The target is an HK97 family phage prohead protease from Macrococcus, possibly a single domain of it.

Target sequence: MSQEITGYAIRFNEWCKTDRYNKCMLIKEALSKEVLKDVRLLFNHDWNKVLARQGAGTLTLTIDDKGLRYTSSLTNTSYAKEVFNMIKSNNYNCCEIKVKYNEKYSKRSYNAKEQVYETIISKVDEIVEISILDEPDVNNNKVYAKDRENDLKRIKKLKEEIRRL

Starting nanobody, numbered sequentially along the chain: QVQLQESGGGLVQPGGSLRLSCAASGSTEDINDVGWYRQDPGKGRELVALIFSSGSTDYAGSVKGRFTISRDNAKNTVYLEMSSLKPEDTAVYYCNAFLSWFMSSGSGFWGQGTQVTVSS

A model of the two together, with the target as the first chain:
Amino acid sequence: MSQEITGYAIRFNEWCKTDRYNKCMLIKEALSKEVLKDVRLLFNHDWNKVLARQGAGTLTLTIDDKGLRYTSSLTNTSYAKEVFNMIKSNNYNCCEIKVKYNEKYSKRSYNAKEQVYETIISKVDEIVEISILDEPDVNNNKVYAKDRENDLKRIKKLKEEIRRL
Amino acid sequence: QVQLQESGGGLVQPGGSLRLSCAASGSTEDINDVGWYRQDPGKGRELVALIFSSGSTDYAGSVKGRFTISRDNAKNTVYLEMSSLKPEDTAVYYCNAFLSWFMSSGSGFWGQGTQVTVSS
């Protein structure tokens, strides 16, 4: 059975709280097709635990209205099988992105009411990696196993058909 | 990773001077800007001064003309020179480094803080 996952690596025009005193946002225009080159999907930012790669055809990245979407067929290593099983059981449900940008393509300002610094990034220079995390989803970027997603779609369709009767 | 260590805090009389240091170690080439922030008990951290990678600086209005931020790239250290200190400058002072890369779960780095007390 294939080890397929999908989700968003980041959502556009939504704040990500990067720590207690900082939050960041990517506008949609910040990502272009030029940075979608040979990105790797890792486990916990560990470069020794590559789960998938664009260059190998096991990771696909798409820019849509909501953000940067990925679809991946995970590698057949022992650690990738464990990660997939944890995603399938909903024990891992979080994806995160790491990007590089030049500060001239950002605007940083202080929000005194919320006592946080806000950074809006208007251009990304590089997607360094994306990762599946073993920690709780702090920014609501969820990951789904392909079979689970298809099952939920099937159930929704059946509910609509029943309602029609 | 980047680590930050503050030093130079202490007890000083009104009108006195202090010099705070924020020493950076680790992947210091990733640092874009460094700021000094301060915090009263039960409040958030407020900006005191920023120094950008360009060398440009920015100050909170309450410290302008009294405080000077500077950067020594050879020592990977940012300084806050505080003069004409007032009791309202009493706070824990933190340095923060903002990096050339971003992760949604955390990309800012803070020191442990150093106490400045200006006794009236």
């Amino acid at each position: 059975m294939s080890q397929e996952i999908t989700g968003y690596a980041i959502r556009f025009n939504e704040w990500c709280k990067t720590d207690r005193y900082n939050k960041c946002m990517l506008i949609k225009e910040a990502l272009s097709k030029e940075v979608l080159k040979d990105v790797r999907l890792l486990f916990n930012h560990d470069w020794n635990k590559v789960l998938a790669r664009q260059g190998a055809g096991t990771l696909t990245l798409t820019i849509d209205d909501k953000g940067l979407r990925y679809t991946s067929s995970l590698t057949n290593t022992s650690y990738a099988k464990e990660v997939f099983n944890m995603i399938k059981s909903n024990n891992y449900n979080c994806c995160e992105i790491k990007v590089k940008y030049n500060e001239k393509y950002s605007k940083r300002s202080y929000n005194a009411k919320e006592q946080v610094y806000e950074t809006i990034i208007s251009k990304v220079d590089e997607i360094v990696e994306i990762s599946i995390l073993d920690e709780p989803d702090v920014n609501n970027n969820k990951v789904y196993a392909k079979d689970r997603e298809n099952d939920l779609k099937r159930i929704k369709k059946l509910k609509e058909e029943i309602r029609r009767l | 990773q980047v680590q930050l260590q503050e030093s130079g805090g202490g007890l000083v009389q009104p009108g006195g001077s202090l010099r705070l240091s924020c020493a950076a170690s680790g992947s210091t080439e990733d640092i874009n800007d460094v700021g000094w922030y301060r915090q009263d008990p039960g409040k958030g951290r407020e900006l005191v001064a920023l120094i950008f990678s360009s060398g440009s600086t920015d100050y909170a209005g309450s410290v302008k003309g009294r405080f000077t931020i500077s950067r020594d790239n050879a020592k990977n250290t940012v300084y806050l020179e505080m003069s004409s200190l007032k009791p309202e400058d009493t706070a824990v002072y933190y340095c923060n480094a903002f990096l050339s890369w971003f992760m949604s779960s955390g990309s800012g780095f803070w020191g442990q803080g150093t106490q400045v007390t200006v006794s009236s």

All structures and binding effects here come from computation, not measurement.

The mutant S53→D + F98→I is predicted to be worse than the starting design, which remains the current lead. Binder S53 in CDR2 hydrogen-bonds to target E103, while F98 in CDR3 rests against target C24, R108 and T119. The mutant has no reliable pose. Aspartate may repel the glutamate, or isoleucine may fit poorly.

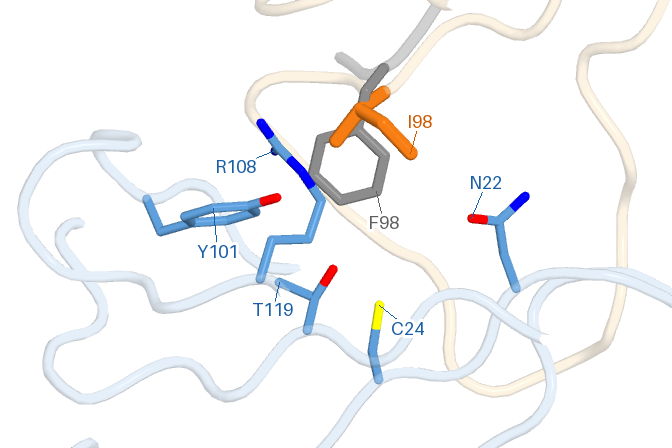
F98→I near target C24, R108 and T119, with the old side chain gray, the new one orange and target residues blue. Each close-up shows one of several predicted models, with close polar atoms joined by dashes; the discussion ignores those that don't recur across predictions.

Per the model, F102→Y + G106→F probably impairs recognition of the target. In CDR3, F102 nestles among target I10, T18, C24, L26, V99, Y101 and I121, and G106 forms a backbone hydrogen bond with target T18. The mutant cannot be placed confidently. A hydroxyl may be costly in that largely hydrophobic pocket, and a ring may crowd the glycine's position.

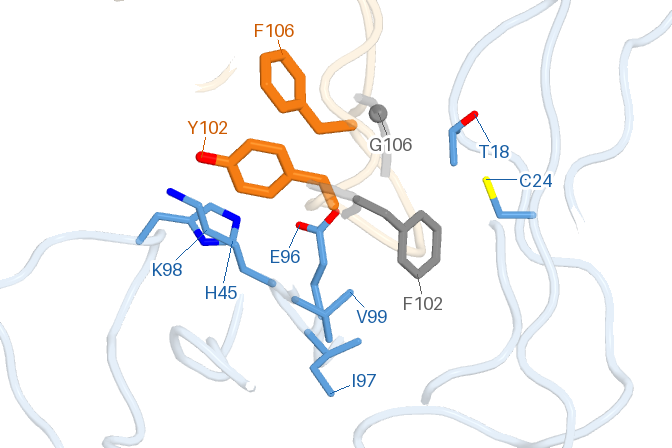
F102→Y + G106→F near target T18, C24 and V99.

The computed affinity of S104→N + S105→V comes out behind the current lead's. Both CDR3 serines hydrogen-bond to target E96 through their backbones, and S104 also contacts target C16 and N139. Valine lacks the hydroxyl that gives S105 a second bond to E96, a plausible cost, though the mutant's pose is too uncertain to tell.

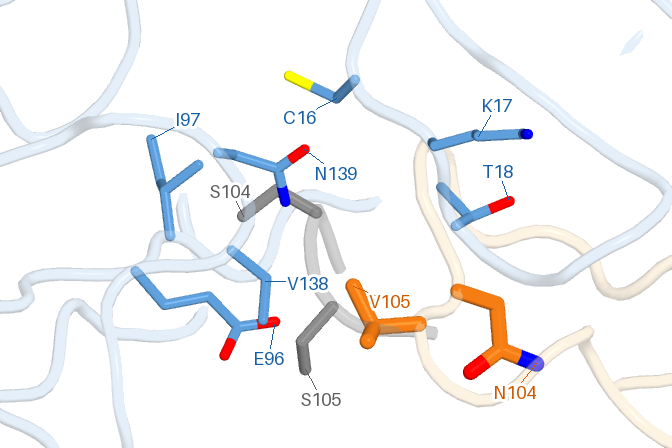
S104→N + S105→V, laid onto the earlier design's pose, near target C16, E96 and N139.

For F102→R + S104→Y, the prediction is weakened binding, again without a dependable pose. Arginine brings a charge to the position that fills the target's hydrophobic pocket, and tyrosine adds bulk beside target C16. Either could be responsible.

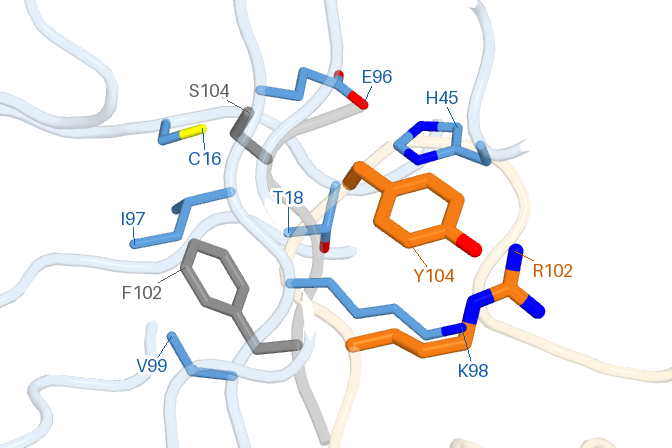
F102→R + S104→Y near target C16, T18 and V99.

In the model, F98→Y + M103→F may well bind less tightly than the current lead. Binder M103 in CDR3 lies against target K98, and a rigid ring may follow that surface less well than flexible methionine. With no trustworthy pose, that effect cannot be separated from the added hydroxyl at binder position 98.

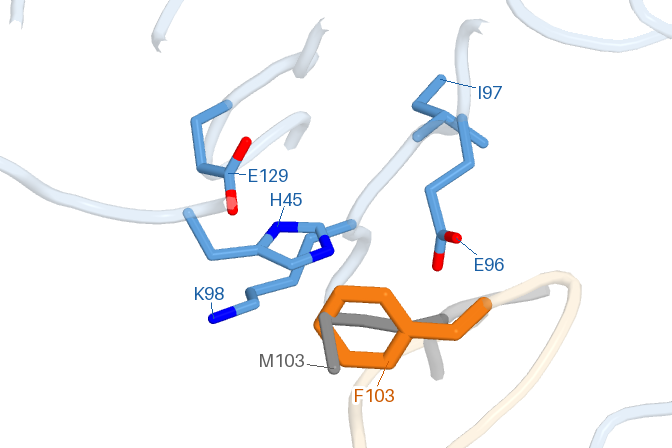
M103→F near target H45, E96 and K98.

F98→Q + S100→N is predicted to be better, and becomes the current lead. Glutamine gives up the ring's packing and only brushes target N22 and R108. N100, also in CDR3, keeps the serine's backbone hydrogen bond with target Y101. These contacts do not explain the gain.

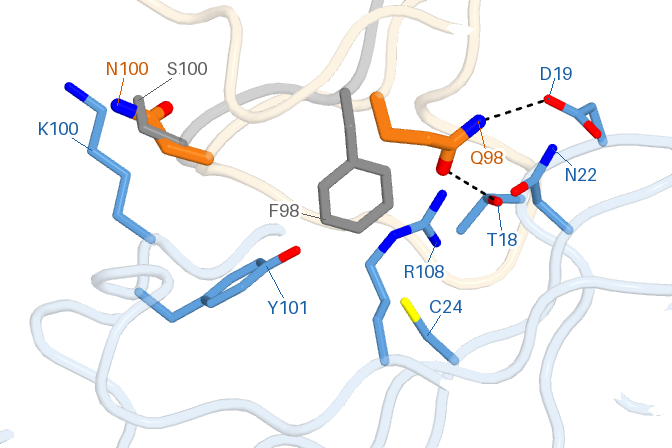
F98→Q + S100→N near target N22, Y101 and R108.

According to the model, G108→P probably impairs recognition severely. This CDR3 glycine only grazes target D19, yet the mutant has no reliable pose. Proline restricts the backbone and removes its amide hydrogen, so the likely problem is loop shape.

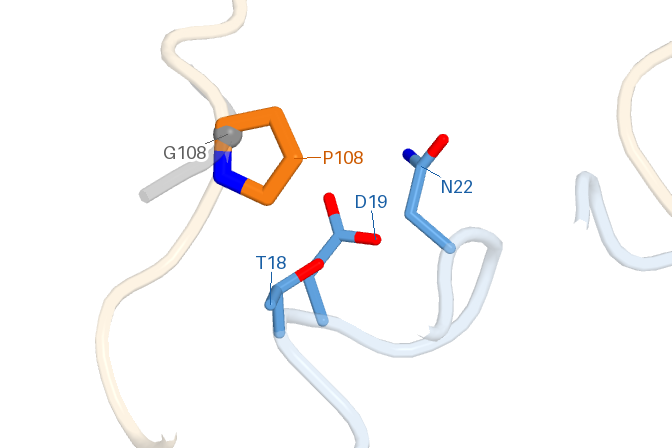
G108→P near target T18, D19 and N22.

The predicted affinity of M103→I + G106→T falls far behind. In the current lead, M103 packs against target E96 and K98, and G106 lightly touches target T18. Both replacements branch close to the backbone and may distort the loop, although no confident pose is available to show it.

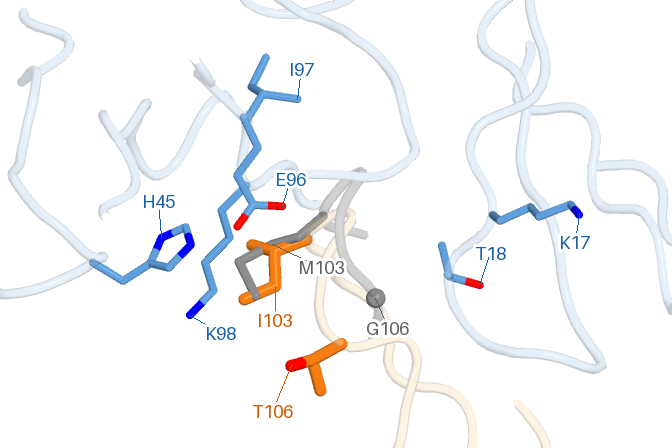
M103→I + G106→T near target T18, E96 and K98.

For D33→S + G108→N, the computed call is improved binding, and both mutations are carried forward. CDR1 loses its salt bridge from D33 to target R108, while binder N108 skims target T18, D19 and N22. Elsewhere, binder N32 and R45 gain hydrogen bonds to target E103 and Y21 respectively, and binder L99 loses its backbone bond to target Y101. A small shift across the interface may outweigh the lost salt bridge.

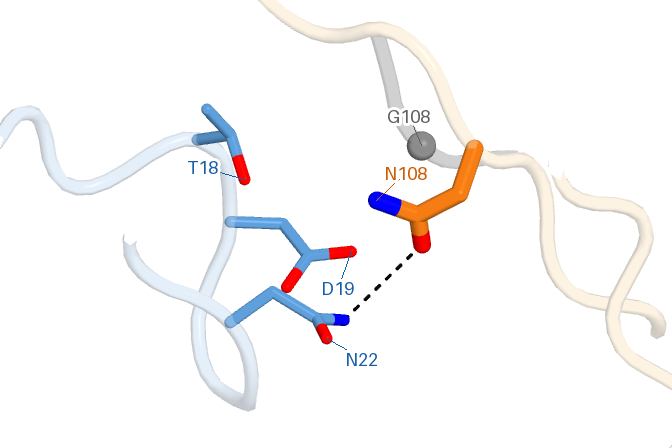
G108→N near target T18, D19 and N22.

Q98→F + F102→W is expected to bind far less tightly than the current lead. F98 packs against target N22, C24 and R108. W102 keeps the backbone bond with target V99, but trades target Y101 for I97. Binder S33, L47 and L50 gain contacts, while N32 loses its bond to target E103 and framework Y37 loses target R108 and Y117. The larger rings may seat the nanobody less favorably.

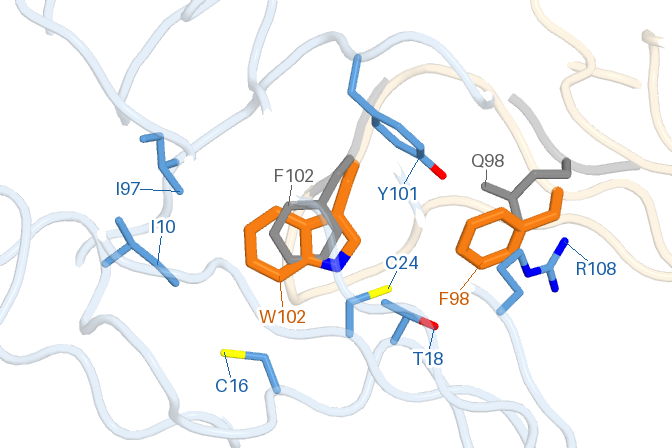
Q98→F + F102→W near target C24, I97, Y101 and R108.

S104→P + S107→N scores as better in the prediction and becomes the current lead. Proline gives up the serine's hydrogen bonds to target E96, D137 and N139, but packs against C16, E96 and N139. N107 lightly touches target T18 and Y101, where serine had no steady contact, and binder F102 loses target I10. A stiffer CDR3 or the asparagine's longer reach could explain the gain.

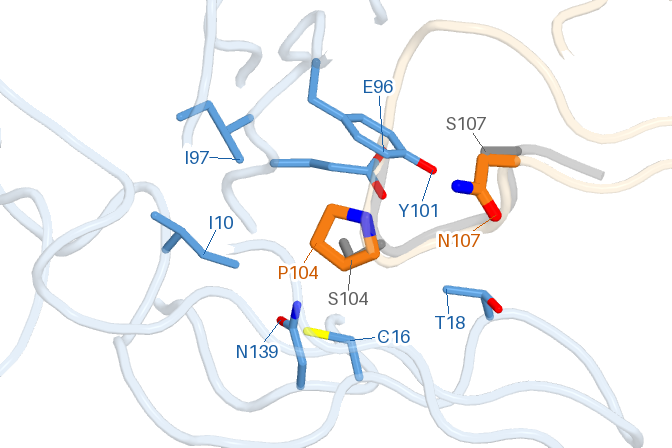
S104→P + S107→N near target C16, T18, E96 and N139.

Per the model, Q98→Y probably leaves recognition intact, and glutamine stays. Tyrosine exchanges a hydrogen bond to target Y101 for one to N22 and rests against target R108. Binder P104 and N108 also gain bonds, to target N139 and N22. This position evidently tolerates a ring, which points toward M103→F as the liability in the earlier pair, although the background has changed.

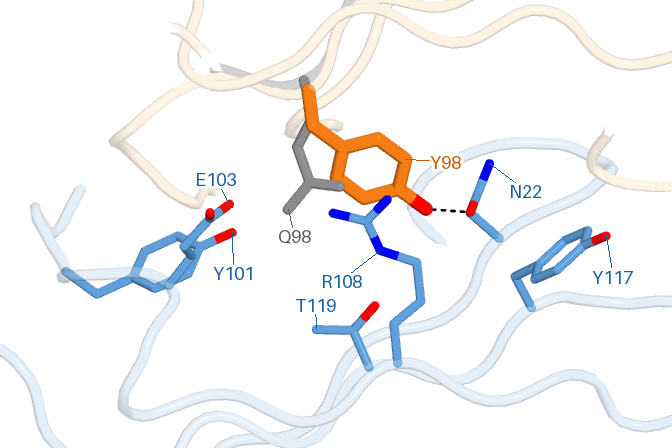
Q98→Y near target N22, Y101 and R108.

The modelled affinity of F102→M + S105→T comes out behind. Methionine keeps the backbone bond with target V99 but loses target C16 and T18. Threonine preserves both bonds to target E96 and adds packing there, while binder P104 loses its packing against target N139. An underfilled pocket seems the likelier cause.

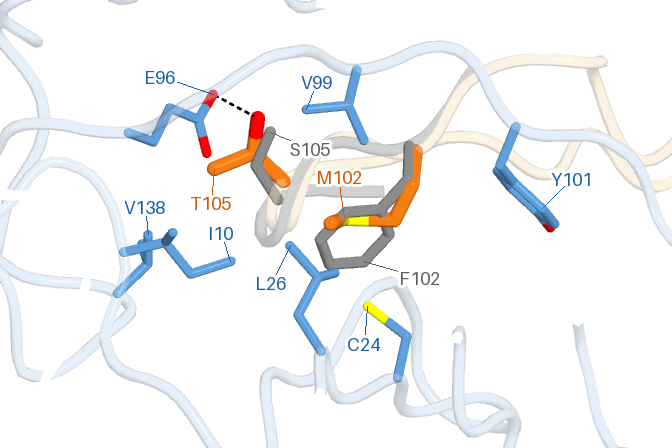
F102→M + S105→T near target C24, L26, E96 and V99.

For P104→L + S105→D, the prediction is greatly weakened binding. Leucine retains proline's packing partners and adds a backbone bond to target E96. Aspartate loses both of serine's bonds to E96 and instead bonds to the backbone of target T18. Binder F102 regains target I10, but Q98 loses its bond to target Y101. Repulsion between the two carboxylates is a plausible cause, perhaps compounded by a looser loop.

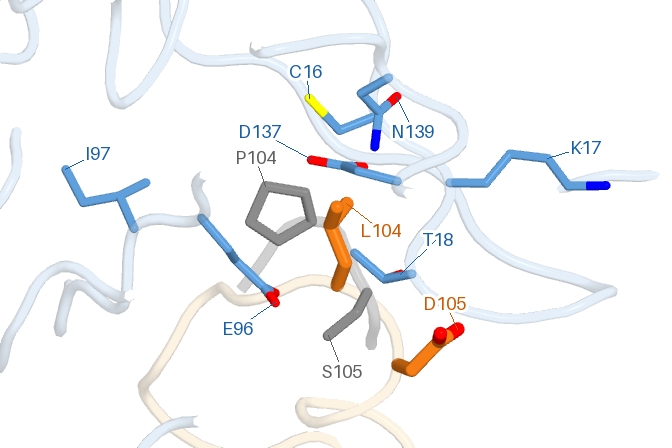
P104→L + S105→D near target C16, T18, E96 and N139.

In the model, L99→P may well bind more tightly, and it becomes the current lead. This CDR3 leucine only brushes target Y101, and proline makes no steady contact, but binder P104 gains a backbone hydrogen bond to target N139. The benefit is probably indirect, with proline holding the loop in a suitable shape.

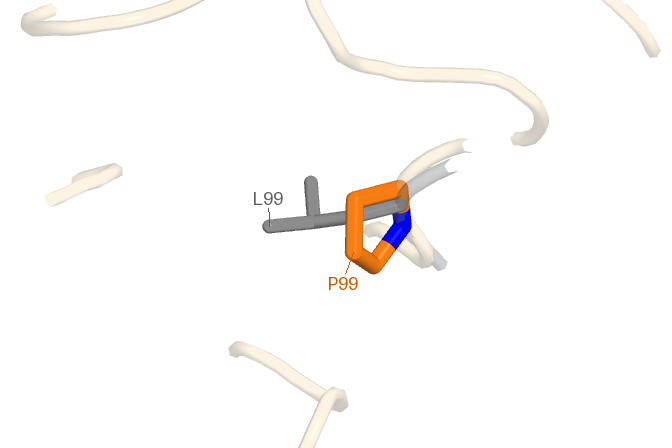
L99→P, with no target residue close enough to be drawn.

N107→V is predicted to be worse than the current lead. Valine loses asparagine's light contacts with target T18 and Y101. Those are slender grounds for the drop, so valine's branching or its lack of polarity may also matter.

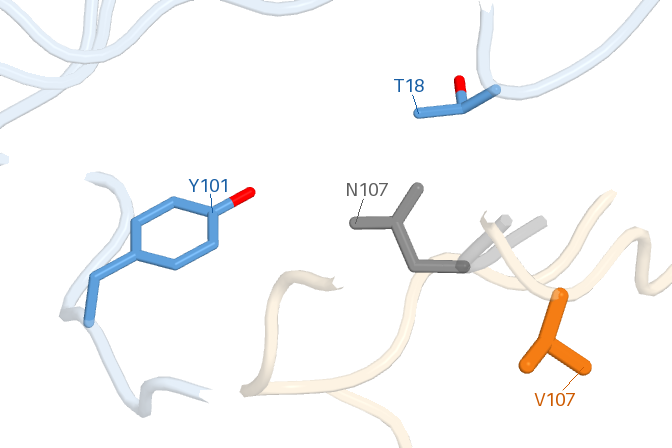
N107→V near target T18 and Y101.

The best design carries D33→S + F98→Q + L99→P + S100→N + S104→P + S107→N + G108→N. It is predicted to bind far better than the starting nanobody, with a confidently modelled interface.

Final sequence: QVQLQESGGGLVQPGGSLRLSCAASGSTEDINSVGWYRQDPGKGRELVALIFSSGSTDYAGSVKGRFTISRDNAKNTVYLEMSSLKPEDTAVYYCNAQPNWFMPSGNNFWGQGTQVTVSS

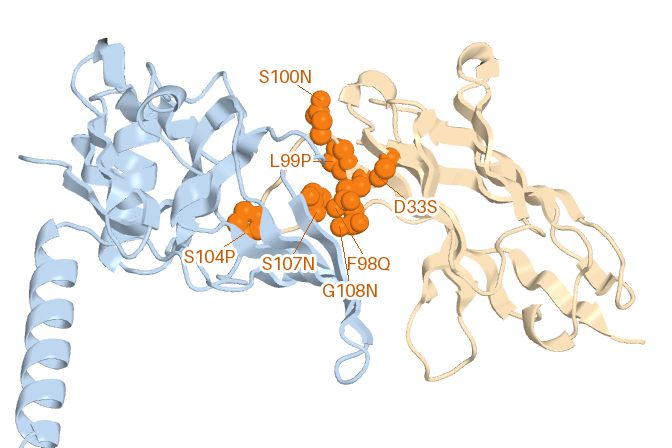
The final complex, with the target pale blue, the binder pale orange and side chains that differ from the start as orange spheres.

The predictions favor an interface built around CDR3. Binder F102 fills the pocket formed by target C16, T18, C24, L26, V99, Y101 and I121, while the backbones of binder N100 and F102 pair with target Y101 and V99. Binder W101 and flexible M103 lie against target K98, and the small hydroxyl side chain of S105 bonds to target E96. Around them, binder N32 and F52 meet target E103, Y37 meets target R108 and Y117, R45 meets target Y21, and W110 meets target D19 and Y21.

The predictions also favor proline at binder positions 99 and 104 and asparagine at 107 and 108. Position 98 accepts glutamine or tyrosine, and the salt bridge from position 33 appears dispensable. Avoid proline at 108 and valine at 107. Replacing binder F102, M103, S105 or G106 also looks unfavorable, particularly with an acid facing target E96, though those mutations are only ever tested in pairs.